# Fitting a nanobody to the charged helices of shikimate kinase

How do you cover greasy side chains without stranding the charges between them? That is the problem on this face of a Xanthomonadaceae shikimate kinase, where helices and loops mix leucines and valines with arginines and acids. Burying hydrocarbon generally pays, while burying a charge without a partner is costly.

The target sequence: MGRSVRMAAFSRIKIAGMNPAPHLVLVGPMGAGKTSIGRRIAARLGLPFTDMDAAIEERAGTKVALIFEVEGEAGFRAREREMLAELLLHTPSGVIATGGGVVLDADNRRLLQAHAFVVHLDLGVDGQLERLARDRTRPLLQRPDREAVLHSLAGERGGLYAEIADLRFSTEGMAAHDAALRLARLVDGQWQRSEAAA

The starting nanobody: EVQLVESGGGVVQPGGSLRLSCAASGFTLGDYFMSWVRQAPGKGPEWVSSILGRKGTKLYADSVKGRFTISRDNSKNTLYLQMNSLRPEDTALYYCAKENVDLLESQYSSQGTLVTVSS

This is the structural model for those sequences.
Amino acid sequence: MGRSVRMAAFSRIKIAGMNPAPHLVLVGPMGAGKTSIGRRIAARLGLPFTDMDAAIEERAGTKVALIFEVEGEAGFRAREREMLAELLLHTPSGVIATGGGVVLDADNRRLLQAHAFVVHLDLGVDGQLERLARDRTRPLLQRPDREAVLHSLAGERGGLYAEIADLRFSTEGMAAHDAALRLARLVDGQWQRSEAAA
Amino acid sequence: EVQLVESGGGVVQPGGSLRLSCAASGFTLGDYFMSWVRQAPGKGPEWVSSILGRKGTKLYADSVKGRFTISRDNSKNTLYLQMNSLRPEDTALYYCAKENVDLLESQYSSQGTLVTVSS
Repeated sequence: MGRSVRMAAFSRIKIAGMNPAPHLVLVGPMGAGKTSIGRRIAARLGLPFTDMDAAIEERAGTKVALIFEVEGEAGFRAREREMLAELLLHTPSGVIATGGGVVLDADNRRLLQAHAFVVHLDLGVDGQLERLARDRTRPLLQRPDREAVLHSLAGERGGLYAEIADLRFSTEGMAAHDAALRLARLVDGQWQRSEAAA
Repeated sequence: EVQLVESGGGVVQPGGSLRLSCAASGFTLGDYFMSWVRQAPGKGPEWVSSILGRKGTKLYADSVKGRFTISRDNSKNTLYLQMNSLRPEDTALYYCAKENVDLLESQYSSQGTLVTVSS
């Protein structure tokens, strides 16, 4: 029965702690609003907020870009796996914003399904291009193939977000404040929270 | 360590052909977005071609479409650029790049391979 306890027939035996989800985790593509919406949701729910990439940077003492440069993708993914496990298994209940590639690792997906209410913040490629249009510091966004690159990335990762999501929420056309307000209502109706461990 | 080593450049006459190679180590090339980029003397970098992800979708700049073919051999962990009907305008230092789609950045070798097209 995993962490999802939503069936009317199953709810006749309501044991609040049988399938707790002590963390709310946001997954989805770059530009979807994971950090900005996540911070707002955490504030509304009275929960701590963690941006996972920022937490990795703090532990490493350096920026994600330098981790990729020095240790490669494999080094970053190892740090990402360790940070996710620590947040989900050894940290009080909270809201966590993840990097877009966290879902690539099957162990990460298993931990998320077991320990979190997972929200897939969805955004189409056109929305990504629009929100990222002002970011002139990223070479890939300046190339003629940028749209095809984003479409291919969405094709590789979209199924993985969908596989683990308890709730899919489109941020298309919404400011972060409005998105957070609407998402909070859905989460209130669907997320069975557990209390933080002492 | 991620390493990319280009080879296959040289001097050719207009209309000639070359095949560039990019040997990759430290990662599985077939799992990643890979590109060829070139830099002509006195010019900025110019994107040439990409092969995207595991599906292997191929893309080309308008200036090379129909003349260049990107490919890869996953058993050799090697990316290729077949360049046909070469023109003087194709003269450049050619680099392969591994794309970091999480940062939307490219990782190049520092070397490249020189292609000179002259009559």

Every structure and binding outcome here is computed, and none is measured. Residues are numbered sequentially along each chain, not by an antibody scheme. All substitutions are in the nanobody, and each mutant is built on and compared with the baseline, the best design so far.

## 1. What does p.Ser35His do beside an arginine?

Ser35, just after the nanobody's first binding loop, hydrogen-bonds to target Arg143. With histidine there, the mutant ranks far worse. No reliable complex emerges, perhaps because the ring cannot fit where a small hydroxyl does.

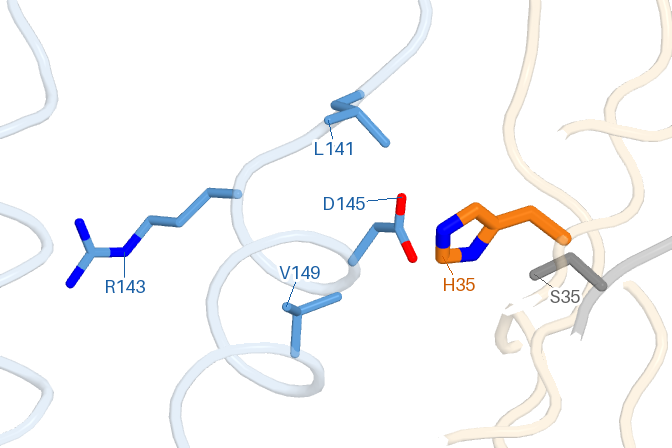
The p.Ser35His site, with the old side chain gray, the new one orange, and target Leu141, Arg143, Asp145 and Val149 blue. Throughout, dashed lines are the polar contacts of just the one model drawn; only those that persist from model to model count as bonds in the text.

## 2. How does p.Ser106Phe fare?

Ser106, in the nanobody's third binding loop, only grazes target Leu140 and Arg143. Predicted affinity falls sharply. The nanobody's placement becomes uncertain, so crowding by the phenyl ring is only a plausible explanation.

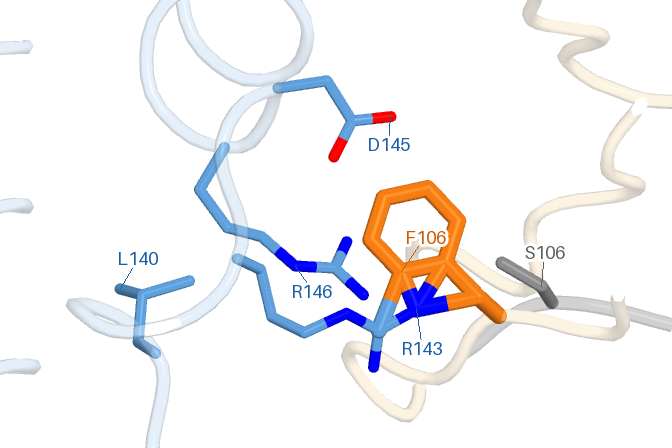
Here p.Ser106Phe appears with target Leu140, Arg143, Asp145 and Arg146.

## 3. What comes of p.Leu29Val + p.Phe33Tyr?

In the nanobody's first loop, Leu29 has no lasting target contact, while Phe33 rests against Val149, Ser152, Leu153 and Glu156 on a target helix. The pair ranks better and becomes the baseline.

Tyr33 keeps that packing and adds hydrogen bonds to target Ser152 and Glu156 and to the backbone of Ser152 and Leu153. Elsewhere, nanobody Ser50 and Arg54 lose hydrogen bonds to target Arg143 and Glu156, respectively. The hydroxyl probably suits this partly polar helix, though Val29 may share the credit.

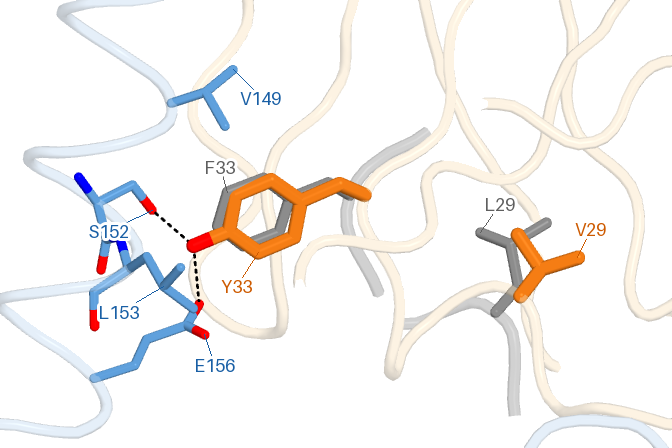
The pair p.Leu29Val + p.Phe33Tyr is shown with target Val149, Ser152, Leu153 and Glu156.

## 4. Where does p.Ser35Glu + p.Leu104Met lead?

Nanobody Ser35 bonds to target Arg143, and nanobody Leu104 nestles among target Met30, Arg138, Leu140 and Leu141. The combination is predicted to weaken binding greatly, and yields no dependable pose. Glutamate may overfill position 35, as histidine seems to, but methionine could also be responsible.

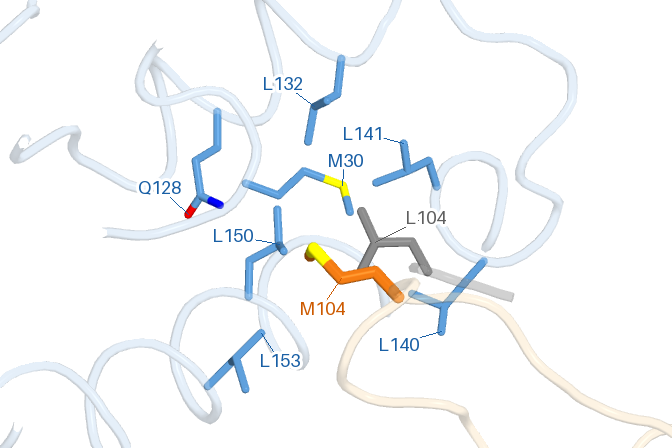
Laid onto the earlier pose, p.Leu104Met appears near target Met30, Leu132, Leu140, Leu141 and Leu150.

## 5. What happens with p.Tyr33Phe + p.Asn100Asp?

The nanobody's Tyr33 packs and hydrogen-bonds along the target helix bearing Ser152, and its Asn100 lies against target Phe68. This mutant ranks far worse and cannot be placed reliably. It removes a hydroxyl and puts a charge beside an aromatic ring, either of which could be costly.

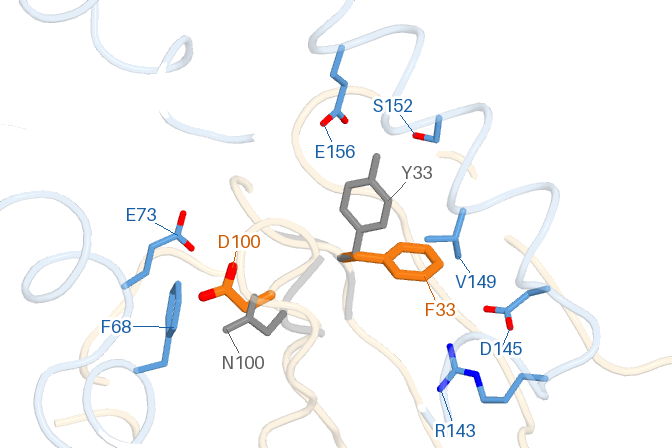
On the earlier pose, p.Tyr33Phe + p.Asn100Asp is overlaid near target Phe68, Glu73, Ser152 and Glu156.

## 6. How does p.Tyr33Lys + p.Glu99Ile compare?

Nanobody Tyr33 holds the same helix, while Glu99 in the third loop touches target Leu140 and forms a salt bridge with target Arg143. Predicted affinity drops steeply, with no trustworthy structure to inspect. Losing the ring, the charge pair or both may explain it.

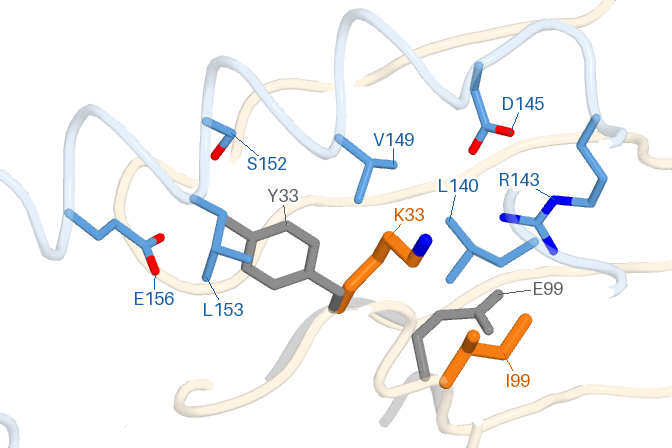
An overlay on the earlier pose shows p.Tyr33Lys + p.Glu99Ile with target Leu140, Arg143, Ser152 and Glu156.

## 7. What is the effect of p.Tyr32Trp + p.Ser106Ile?

The nanobody's Tyr32 leans on and hydrogen-bonds to target Glu73, and its Ser106 brushes target Arg143. Together the substitutions are predicted to impair binding severely, leaving the pose unresolved. Both add bulk, so either site may be crowded.

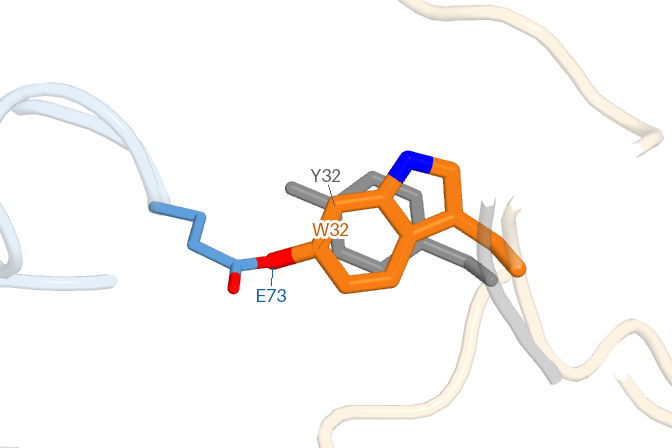
The substitution p.Tyr32Trp is drawn beside target Glu73.

## 8. What about p.Asn100Phe + p.Asp102Asn?

Nanobody Asn100 touches target Phe68. Nearby Asp102 forms salt bridges with target Arg77 and Arg157, though it also sits close to the target's negative Glu73. The mutant ranks far worse, and no convincing complex forms. Neutralizing Asp102 may sacrifice more attraction than it relieves repulsion, but the phenylalanine's effect cannot be separated out.

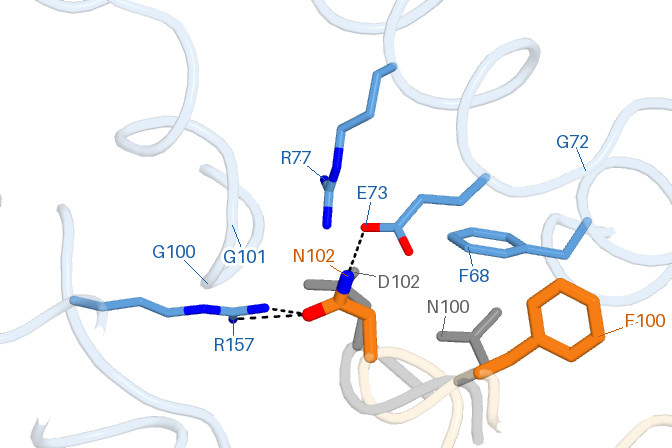
Target Phe68, Glu73, Arg77 and Arg157 accompany p.Asn100Phe + p.Asp102Asn.

## 9. What does p.Asn100Leu do on its own?

This time only nanobody Asn100, the neighbor of target Phe68, changes. Predicted affinity stays about level, and the baseline stands. Leucine lies against the same ring, suggesting that this contact does not need an amide.

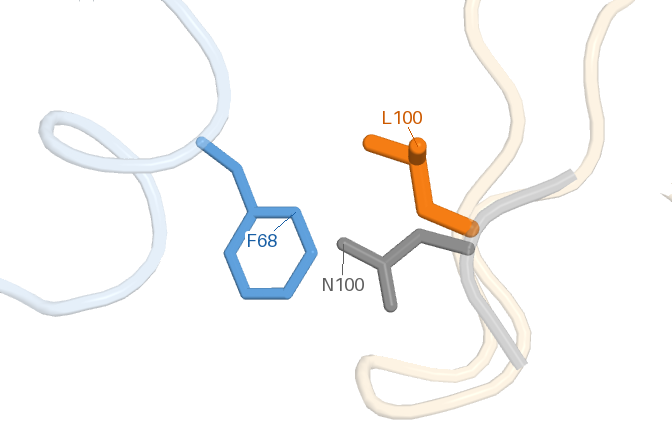
The view shows p.Asn100Leu next to target Phe68.

## 10. How does the third loop take p.Leu103Ile + p.Glu105Phe?

Nanobody Leu103 contacts target Ala65 and Phe68, and its backbone hydrogen-bonds to target Arg138. Nanobody Glu105 skims target Ala65 and Leu140. The pair is predicted to weaken binding.

Ile103 preserves leucine's contacts and Phe105 reaches target Phe68, but nanobody Tyr33 loses its hydrogen bond to target Glu156. New packing here may disturb the fit elsewhere.

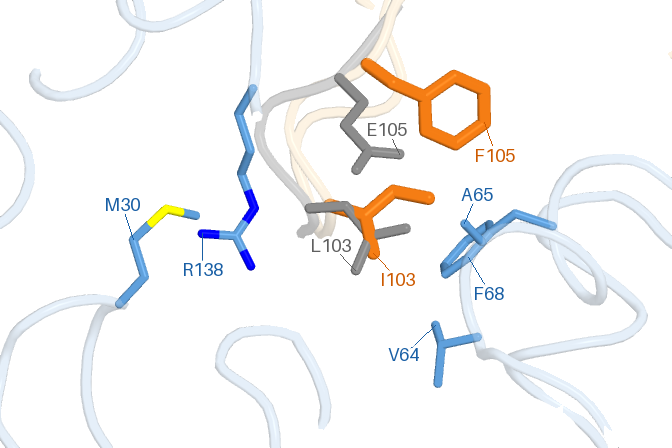
The pair p.Leu103Ile + p.Glu105Phe appears with target Val64, Ala65, Phe68 and Arg138.

## 11. What follows from p.Lys98His?

Nanobody Lys98, at the base of the third loop, forms a salt bridge with target Glu73 in the starting design but hardly reaches it in the baseline. Predicted affinity rises, and the substitution is carried forward. His98 makes no persistent target contact, so the contacts do not explain the gain.

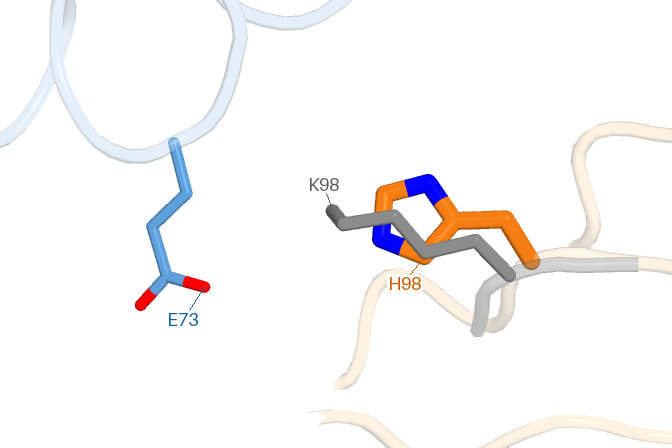
Here p.Lys98His is shown with target Glu73.

## 12. Which way does p.Tyr32Ser go?

Nanobody Tyr32 still packs against and hydrogen-bonds to target Glu73. Serine is predicted to improve binding, making this mutant the baseline. Ser32 has no stable contact with the target, but nanobody Leu104 now reaches target Leu150. A smaller side chain may let the nanobody settle more favorably.

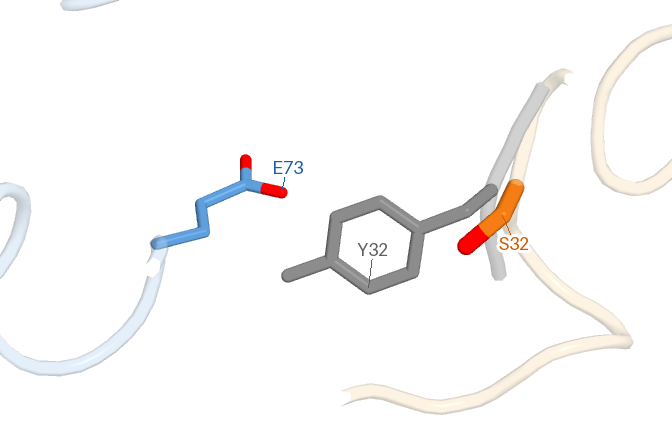
Target Glu73 is drawn alongside p.Tyr32Ser.

## 13. How does p.Lys58Leu rank?

Lys58, by the nanobody's second binding loop, has no regular partner on the target. The mutant ranks about the same and is not kept. Leucine finds no partner either, probably because the position lies outside the interface.

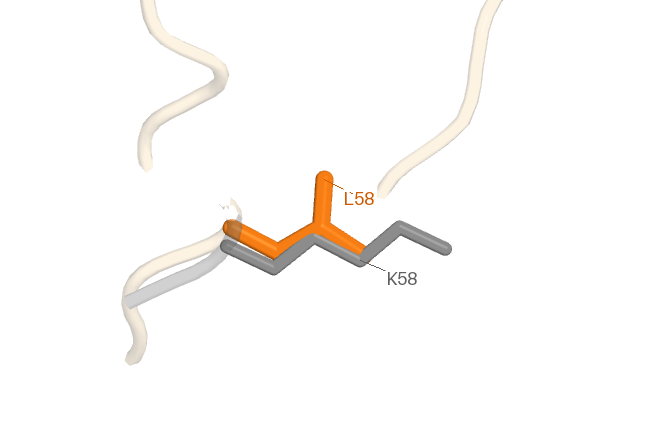
The p.Lys58Leu site has no target residue close enough to draw.

## 14. What results from p.Glu99Val + p.Leu104Tyr?

Nanobody Glu99 pairs with target Arg143 and touches target Leu140, while nanobody Leu104 sits among target Met30, Leu141 and Leu150. Predicted affinity falls a long way.

Val99 touches both of glutamate's partners but cannot form the salt bridge. Tyr104 lies elsewhere, against target Glu57 and Val64, hydrogen-bonding to the former. Other contacts shift too, with nanobody Trp47 leaving target Arg143. The lost charge pair and the vacated hydrophobic patch are both plausible causes.

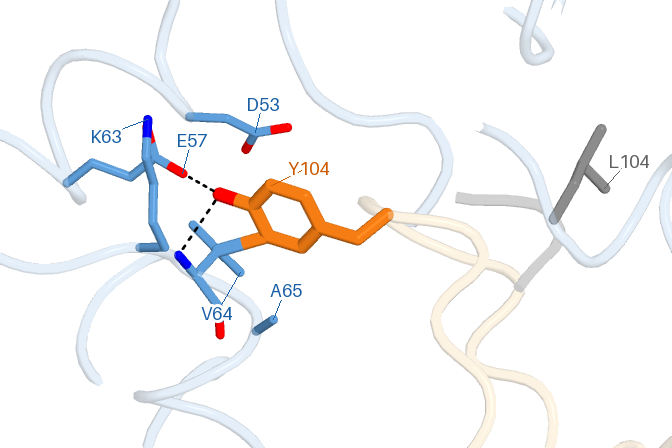
With the old binder laid onto the new pose, p.Leu104Tyr appears near target Glu57, Lys63, Val64 and Ala65.

## 15. What does p.Gly30Arg bring?

Gly30, in the nanobody's first loop, makes no sustained target contact. Predicted binding is essentially unchanged, so the baseline stays. Nanobody Tyr33 gains packing against target Leu153, but the arginine itself engages nothing steadily and probably faces solvent.

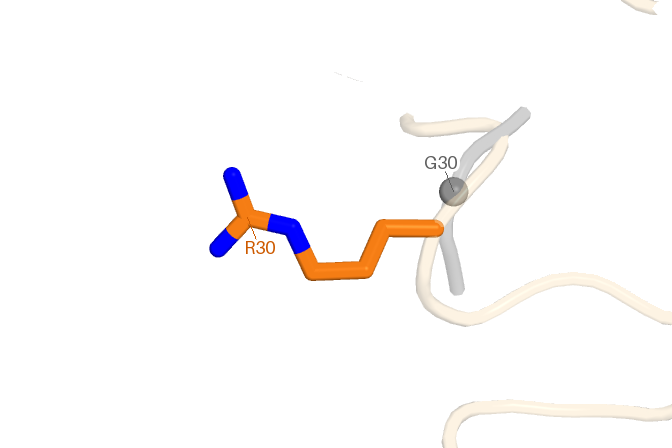
The substitution p.Gly30Arg is shown with no target residue in drawing range.

## 16. How does p.Ser106Leu turn out?

Nanobody Ser106 lightly touches target Leu140 and Arg143. The leucine mutant ranks worse.

Leu106 does press against target Pro139, Leu140 and Arg143, and nanobody Ser50 regains its bond to that arginine. However, target Asp145 loses a hydrogen bond from nanobody Trp47 and ends up near the like charge of nanobody Glu99. As with phenylalanine, added bulk may unsettle this polar network.

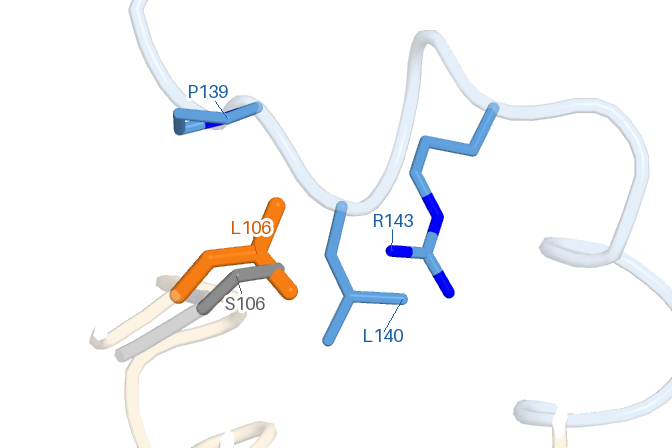
Target Pro139, Leu140 and Arg143 are shown with p.Ser106Leu.

## What does this target want from a binder?

The best design is mutant 12, carrying p.Leu29Val + p.Tyr32Ser + p.Phe33Tyr + p.Lys98His. It ranks far better than the start, and its interface is confidently predicted.

Its sequence: EVQLVESGGGVVQPGGSLRLSCAASGFTVGDSYMSWVRQAPGKGPEWVSSILGRKGTKLYADSVKGRFTISRDNSKNTLYLQMNSLRPEDTALYYCAHENVDLLESQYSSQGTLVTVSS

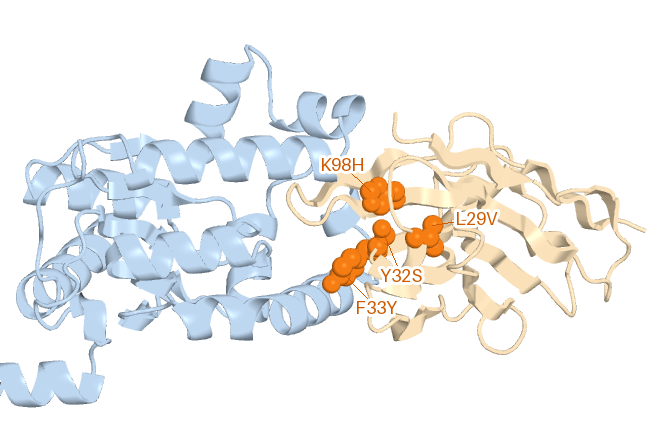
The final complex shows the target in pale blue, the nanobody in pale orange, and side chains that differ from the start as orange spheres.

The predictions favor an aromatic ring with a hydroxyl at nanobody position 33, against the target helix bearing Ser152 and Glu156. They favor keeping acids at 99, facing target Arg143, and at 102, facing target Arg77 and Arg157. Nanobody leucines at 103 and 104 cover the hydrophobic patches around target Phe68 and Met30, respectively. All these positions change only in paired substitutions, so their individual importance is inferred. Nanobody Trp47 and Ser50 add hydrogen bonds to target Asp145.

Serine is preferred over the larger residues tried at nanobody positions 32, 35 and 106, and histidine over lysine at 98. Positions 30, 58 and 100 each tolerate the single substitution tested. The predictions argue against adding bulk beside target Arg143 or leaving the target's arginines without their acidic partners.